Side-chain recognition of the antitoxin HicB by a nanobody

Target, the bacterial antitoxin HicB: MDYQYPAQLTKLDNGSVMAEFRDVPEALTHGADEENALTWARDALLVALSGYMDDRRPIPPPTKPKRGEPVVEVPPLQAMKLAIYQAMLEQQVTQATLGEQMGIDGRQVRRILDLDHNTRIDHLLRALDVLGKRISVAISNAA

Starting nanobody, numbered sequentially and not by an antibody scheme: DVQLQASGGGSVQAGGSLRLSCVASQNILRFGIMGWYRQVPGSQRERVALISGDVTKYAGSVEGRFTISRDNAKNSIYLQMNNLKPEDSAVYYCRALTRHSYWGQGTQVTVSS

All structures and binding effects described here are computed predictions, not measurements.

Step 1. V55S + R99F gives a far poorer predicted binder than the starting design, which remains the parent sequence. The nanobody's Val55, in CDR2, rests on the target's strand residues Met18, Leu28, Thr29 and His30, while Arg99, in CDR3, forms salt bridges with the target's Asp43 and Asp116. Serine offers less nonpolar surface and phenylalanine has no charge, so either could contribute. The variant cannot be placed reliably on HicB, leaving its new contacts unknown.

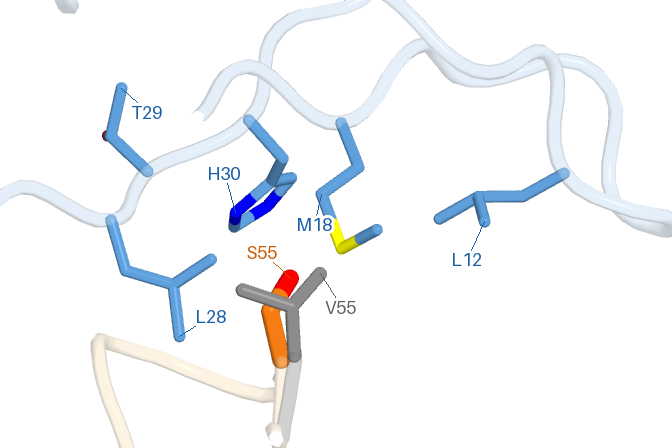
V55S overlaid on the parent pose near HicB Met18, Leu28, Thr29 and His30, with the old side chain gray, the new one orange and target residues blue. Here and below, any dashes link polar atoms that lie close in one sampled model; the text follows the consensus of the predictions, so the two can differ.

Step 2. The predicted effect of R95Y + L97E is strongly negative, and both changes are discarded. In the parent's CDR3, Arg95 pairs with the target's Asp55, and Leu97 covers the target's helical Val47 and Ala48. No dependable complex emerges, plausibly because tyrosine cannot keep the salt bridge and glutamate brings charge to a nonpolar patch.

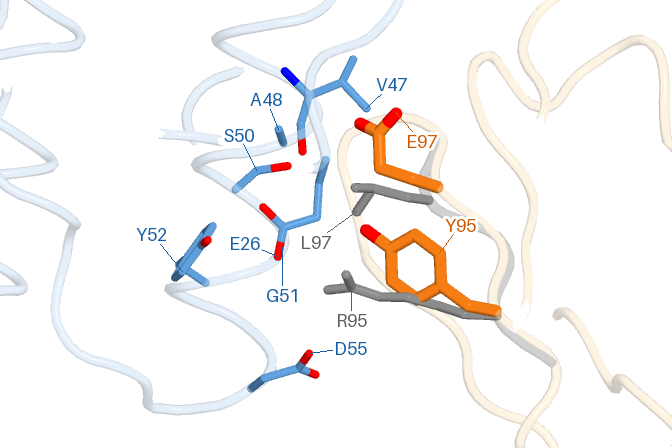
R95Y + L97E overlaid on the parent pose near HicB Val47, Ala48 and Asp55.

Step 3. L50M + L97K is predicted to be highly damaging and is dropped. The nanobody's Leu50, in CDR2, lies against Glu26 in a target loop, and methionine is a more flexible substitute. Lysine at 97 might seem suited to an acidic target, but the local partners, HicB's Val47 and Ala48, offer nothing to balance its charge. With the binding mode unresolved, this explanation is tentative.

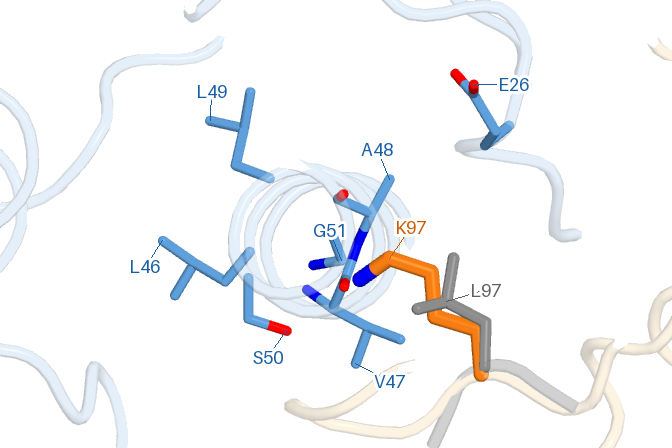
L97K overlaid on the parent pose near HicB Glu26, Val47 and Ala48.

Step 4. With L97F + S101Y, the nanobody is a much poorer predicted binder, so the parent sequence stands. Ser101, in CDR3, sits against the target's Asp54 and forms a backbone hydrogen bond with it. Tyrosine could in principle keep that bond, and phenylalanine preserves the nonpolar character of position 97. The predicted pose is nevertheless uncertain, perhaps because one or both rings are too bulky beside the target helix.

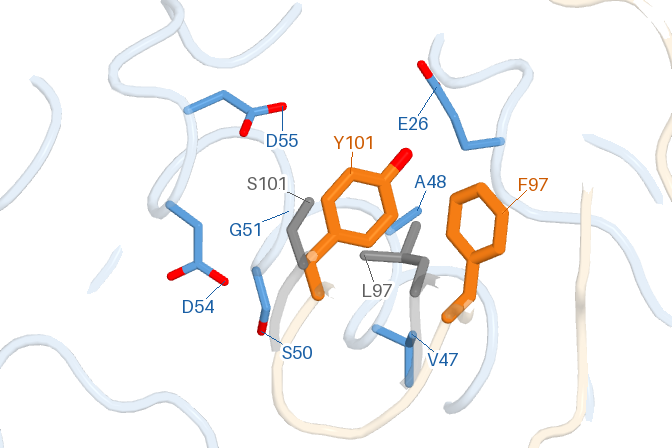
L97F + S101Y with HicB Val47, Ala48, Asp54 and Asp55.

Step 5. L50I + R95K is predicted to be severely deleterious and is not kept. Both changes are conservative, yet no reliable complex is obtained. Isoleucine branches closer to the backbone than leucine, which may alter the fit against the target's Glu26. Lysine keeps the positive charge but lacks arginine's reach and planar guanidinium group, which may matter for pairing with the target's Asp55.

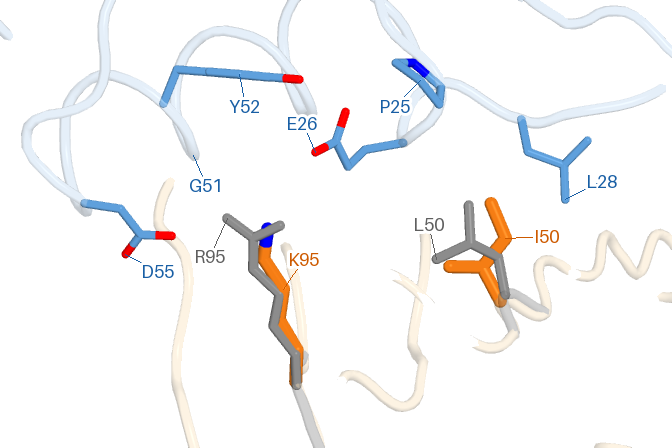
L50I + R95K overlaid on the parent pose near HicB Glu26 and Asp55.

Step 6. D54H + R99Y is predicted to be beneficial, and the variant becomes the parent sequence. In CDR2, the nanobody's Asp54 only grazes the target's His30, whereas His54 lies against it and hydrogen-bonds to the target's Asn14 and Ser16. Tyr99 gives up arginine's salt bridges but nestles among HicB's Leu46, Val47, Leu115 and Asp116, with a backbone hydrogen bond to its Ser50. Elsewhere, the nanobody's Ile33 loses its packing against HicB's Glu26 and Ala44, as does Trp103 against HicB's Asp55. The new contacts apparently outweigh these losses, though the gain cannot be assigned to either change alone.

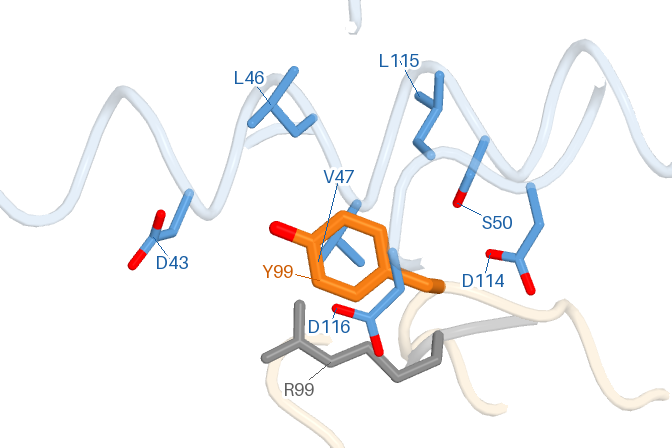
R99Y with HicB Asp43, Leu46, Val47, Ser50, Leu115 and Asp116.

Step 7. For T98S + S101E, the predicted effect is sharply negative, and the parent sequence is retained. The nanobody's Thr98, in CDR3, makes a backbone hydrogen bond with the target's Ser50, and serine removes only a methyl group. Glutamate at 101 would put a negative charge beside the target's Asp54. Repulsion is a reasonable suspicion, although the variant has no trustworthy pose in which to check it.

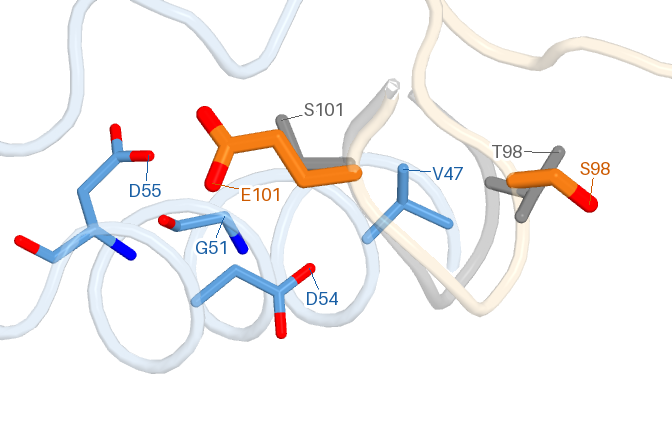
T98S + S101E overlaid on the parent pose near HicB Val47, Asp54 and Asp55.

Step 8. T98V + H100R yields a far poorer predicted binder and is set aside. Valine matches the shape of Thr98 but lacks its hydroxyl, while arginine replaces a CDR3 histidine that hydrogen-bonds to the target's Asp114. The complex is no longer well defined, and the old contacts do not readily explain why: the bond at 98 uses the backbone, and arginine is normally a good partner for aspartate.

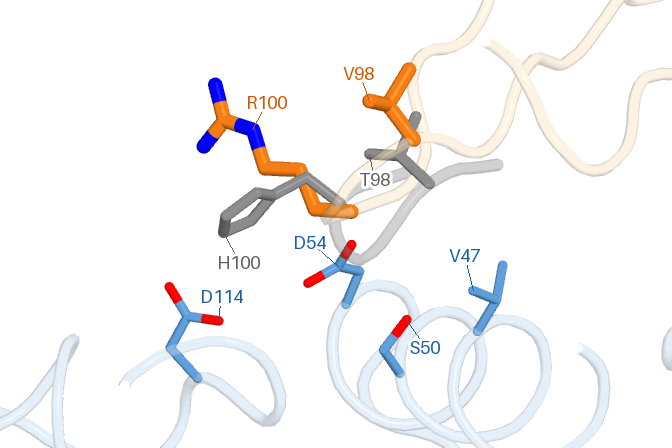
T98V + H100R overlaid on the parent pose near HicB Ser50 and Asp114.

Step 9. L97M + T98S is predicted to be advantageous, and both changes are carried forward. In the current parent, Leu97 makes only glancing contact with the target's Glu26, Val47 and Gly51. Met97 settles onto the target's Val47 and Ala48, probably helped by its flexible, unbranched chain. Ser98 loses the backbone bond to HicB's Ser50 and merely brushes Val47. Since T98S also appears in step 7, the setback there points toward Glu101, although the backgrounds differ.

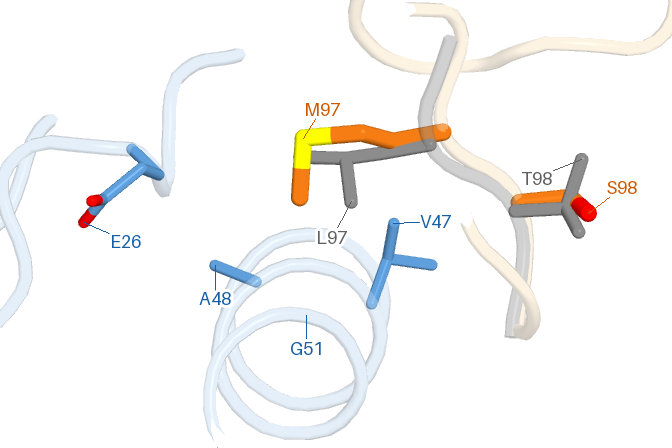
L97M + T98S with HicB Glu26, Val47, Ala48 and Gly51.

Step 10. V55T + S101T is predicted to be very damaging, leaving the parent sequence unchanged. Threonine at 55 keeps valine's shape but brings a hydroxyl to the patch around the target's Met18 and Leu28. At 101 it adds a methyl group next to the target's Asp54. Small as these changes are, the nanobody finds no convincing placement, suggesting that at least one site is exacting.

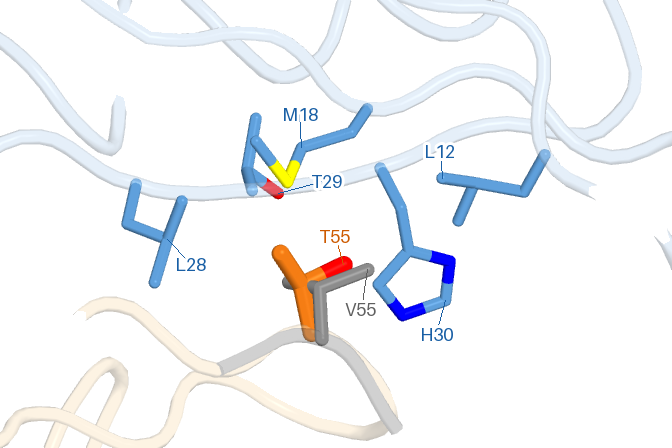
V55T overlaid on the parent pose near HicB Met18, Leu28, Thr29 and His30.

Step 11. The predicted effect of V55F + S98M is strongly negative, and neither is adopted. Phenylalanine may be too large for the place Val55 occupies on the target's strands. Methionine greatly lengthens a side chain that has little contact with HicB beyond a touch on Val47. Crowding at either site could explain why the pose becomes uncertain.

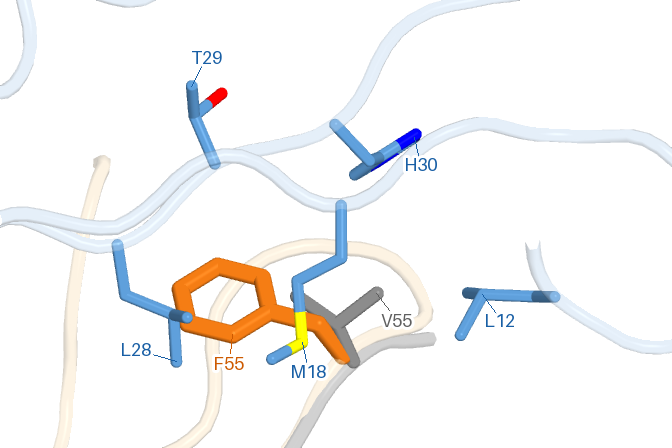
V55F overlaid on the parent pose near HicB Met18, Leu28, Thr29 and His30.

Step 12. S52T + Y99F makes a much poorer predicted binder and is rejected. The nanobody's Ser52, in CDR2, lies against the target's Leu28 and hydrogen-bonds to its backbone, an arrangement that an extra methyl could disturb. In this parent, Tyr99 hydrogen-bonds to the target's Asp43, and phenylalanine lacks the hydroxyl for that. Phe99 accompanies an unresolved complex both here and in step 1, hinting that the ring alone is insufficient, but each time a second change clouds the comparison.

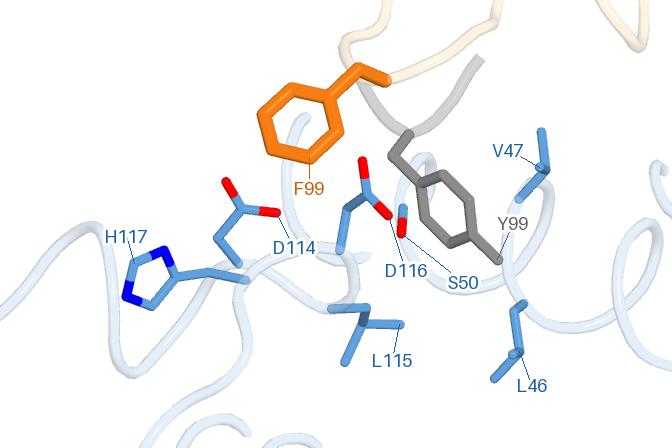
Y99F overlaid on the parent pose near HicB Leu46, Val47, Leu115 and Asp116.

Step 13. T56L + M97V is predicted to be highly deleterious, so the parent sequence stays. The nanobody's Thr56, in CDR2, only skims the target's Met18 and Leu28, and leucine adds nonpolar bulk there. Valine at 97 may be too short to reach the target's Val47 and Ala48 as methionine does. No reliable structure is available to distinguish these effects.

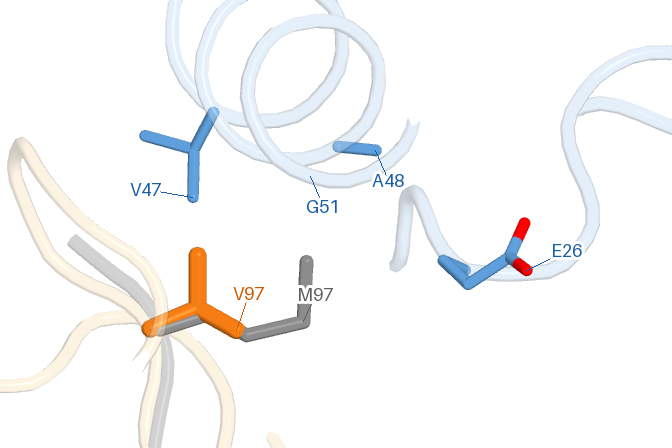
M97V overlaid on the parent pose near HicB Val47 and Ala48.

Step 14. After H54Y + V55Y, the nanobody is a far poorer predicted binder, and the pair is discarded. Tyrosine is unlikely to reproduce the geometry with which His54 bonds to the target's Asn14 and Ser16. A second large ring in place of Val55 may overfill the surface around the target's Leu28 and His30, though the modelled pose is too doubtful to show this.

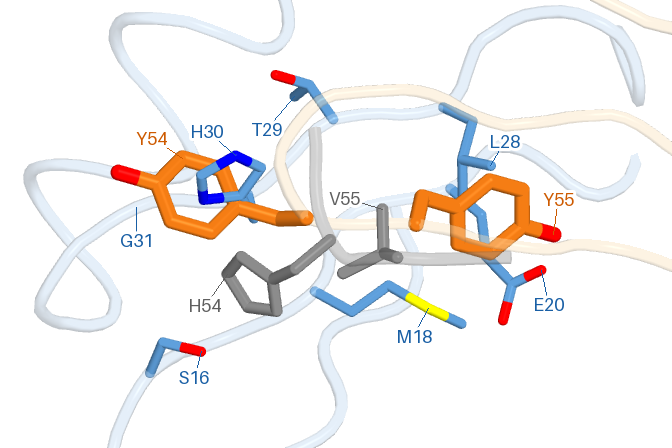
H54Y + V55Y overlaid on the parent pose near HicB Ser16, Met18, Leu28 and His30.

Step 15. S52E + H54S is predicted to be severely damaging and is not retained. Glutamate puts a long, charged side chain where Ser52 fits against the target's Leu28 backbone. Serine at 54 is probably too short to span the target's Asn14, Ser16 and His30. Again, the predictions give no clear binding mode.

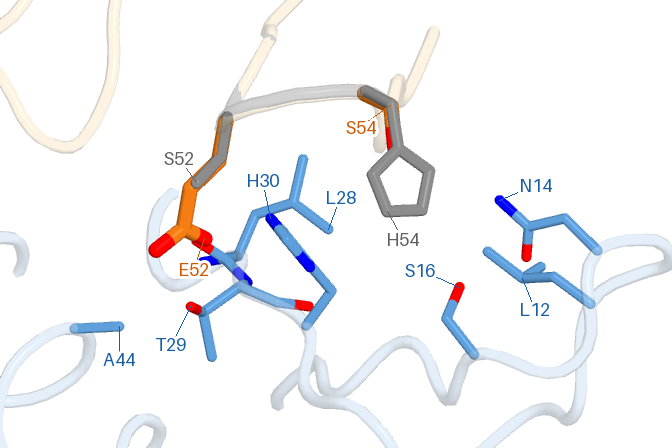
S52E + H54S overlaid on the parent pose near HicB Asn14, Ser16, Leu28 and His30.

Step 16. G32R + H100R gives a much better predicted binder, and both changes are kept. The nanobody's Gly32, in CDR1, has no persistent contact with HicB. Arg32 lies along the target's Trp40, Ala44 and Val47 and forms a salt bridge with its Asp43, using both the hydrocarbon stem and the charged tip. Arg100 loses histidine's bond to HicB's Asp114 and only brushes HicB's Asp54. These contacts, and the poor result with H100R in step 8, suggest that Arg32 drives the gain, although it is not tested alone.

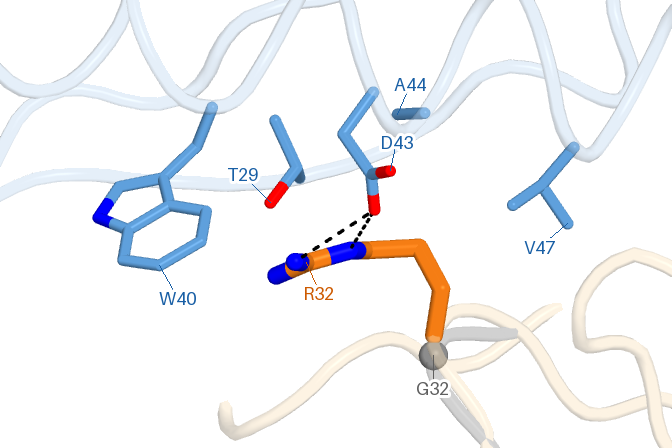
G32R with HicB Trp40, Asp43, Ala44 and Val47.

The best design overall carries G32R + D54H + L97M + T98S + R99Y + H100R. It is a far better predicted binder than the starting design, and its interface is modelled with confidence.

Final sequence: DVQLQASGGGSVQAGGSLRLSCVASQNILRFRIMGWYRQVPGSQRERVALISGHVTKYAGSVEGRFTISRDNAKNSIYLQMNNLKPEDSAVYYCRAMSYRSYWGQGTQVTVSS

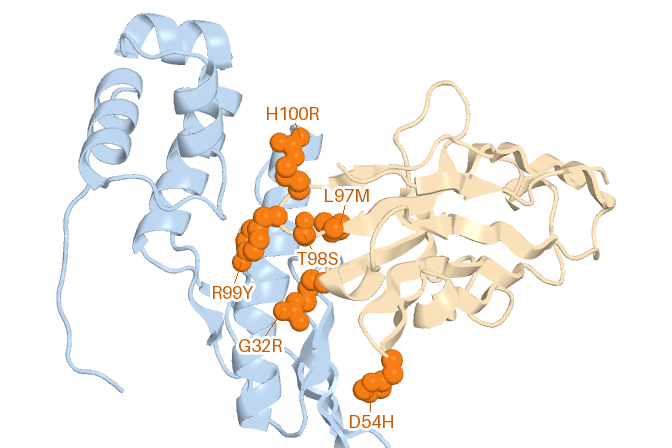
The final complex, with HicB pale blue, the nanobody pale orange and side chains that differ from the start shown as orange spheres.

Along the helical surface of HicB, the predictions favor side chains that combine nonpolar contact with a well-placed polar tip. The nanobody's Arg32 and Tyr99 both flank the target's Val47 and engage its Asp43, while flexible Met97 covers its Val47 and Ala48. Further along, the nanobody's Arg95 pairs with the target's Asp55, and small Ser101 fits against the target's Asp54. Positions 98 and 100 contribute little direct contact.

On the target's strands and adjoining loops, the predictions favor a compact CDR2: Ser52 for the backbone of HicB's Leu28, His54 for its Asn14, Ser16 and His30, and small, nonpolar Val55 for the patch around its Met18. The nanobody's Leu50 rests on the target's Glu26, while framework Arg47 and CDR2 Lys57 form salt bridges with the target's Glu26 and Glu20, respectively.

The predictions disfavor variants with charged, aromatic or short side chains at nanobody position 97, polar or bulky ones at 55, larger ones at 52 or 101, replacements for Arg95, or phenylalanine at 99. Because every change is made as part of a pair, these cautions apply most firmly to the combinations tried.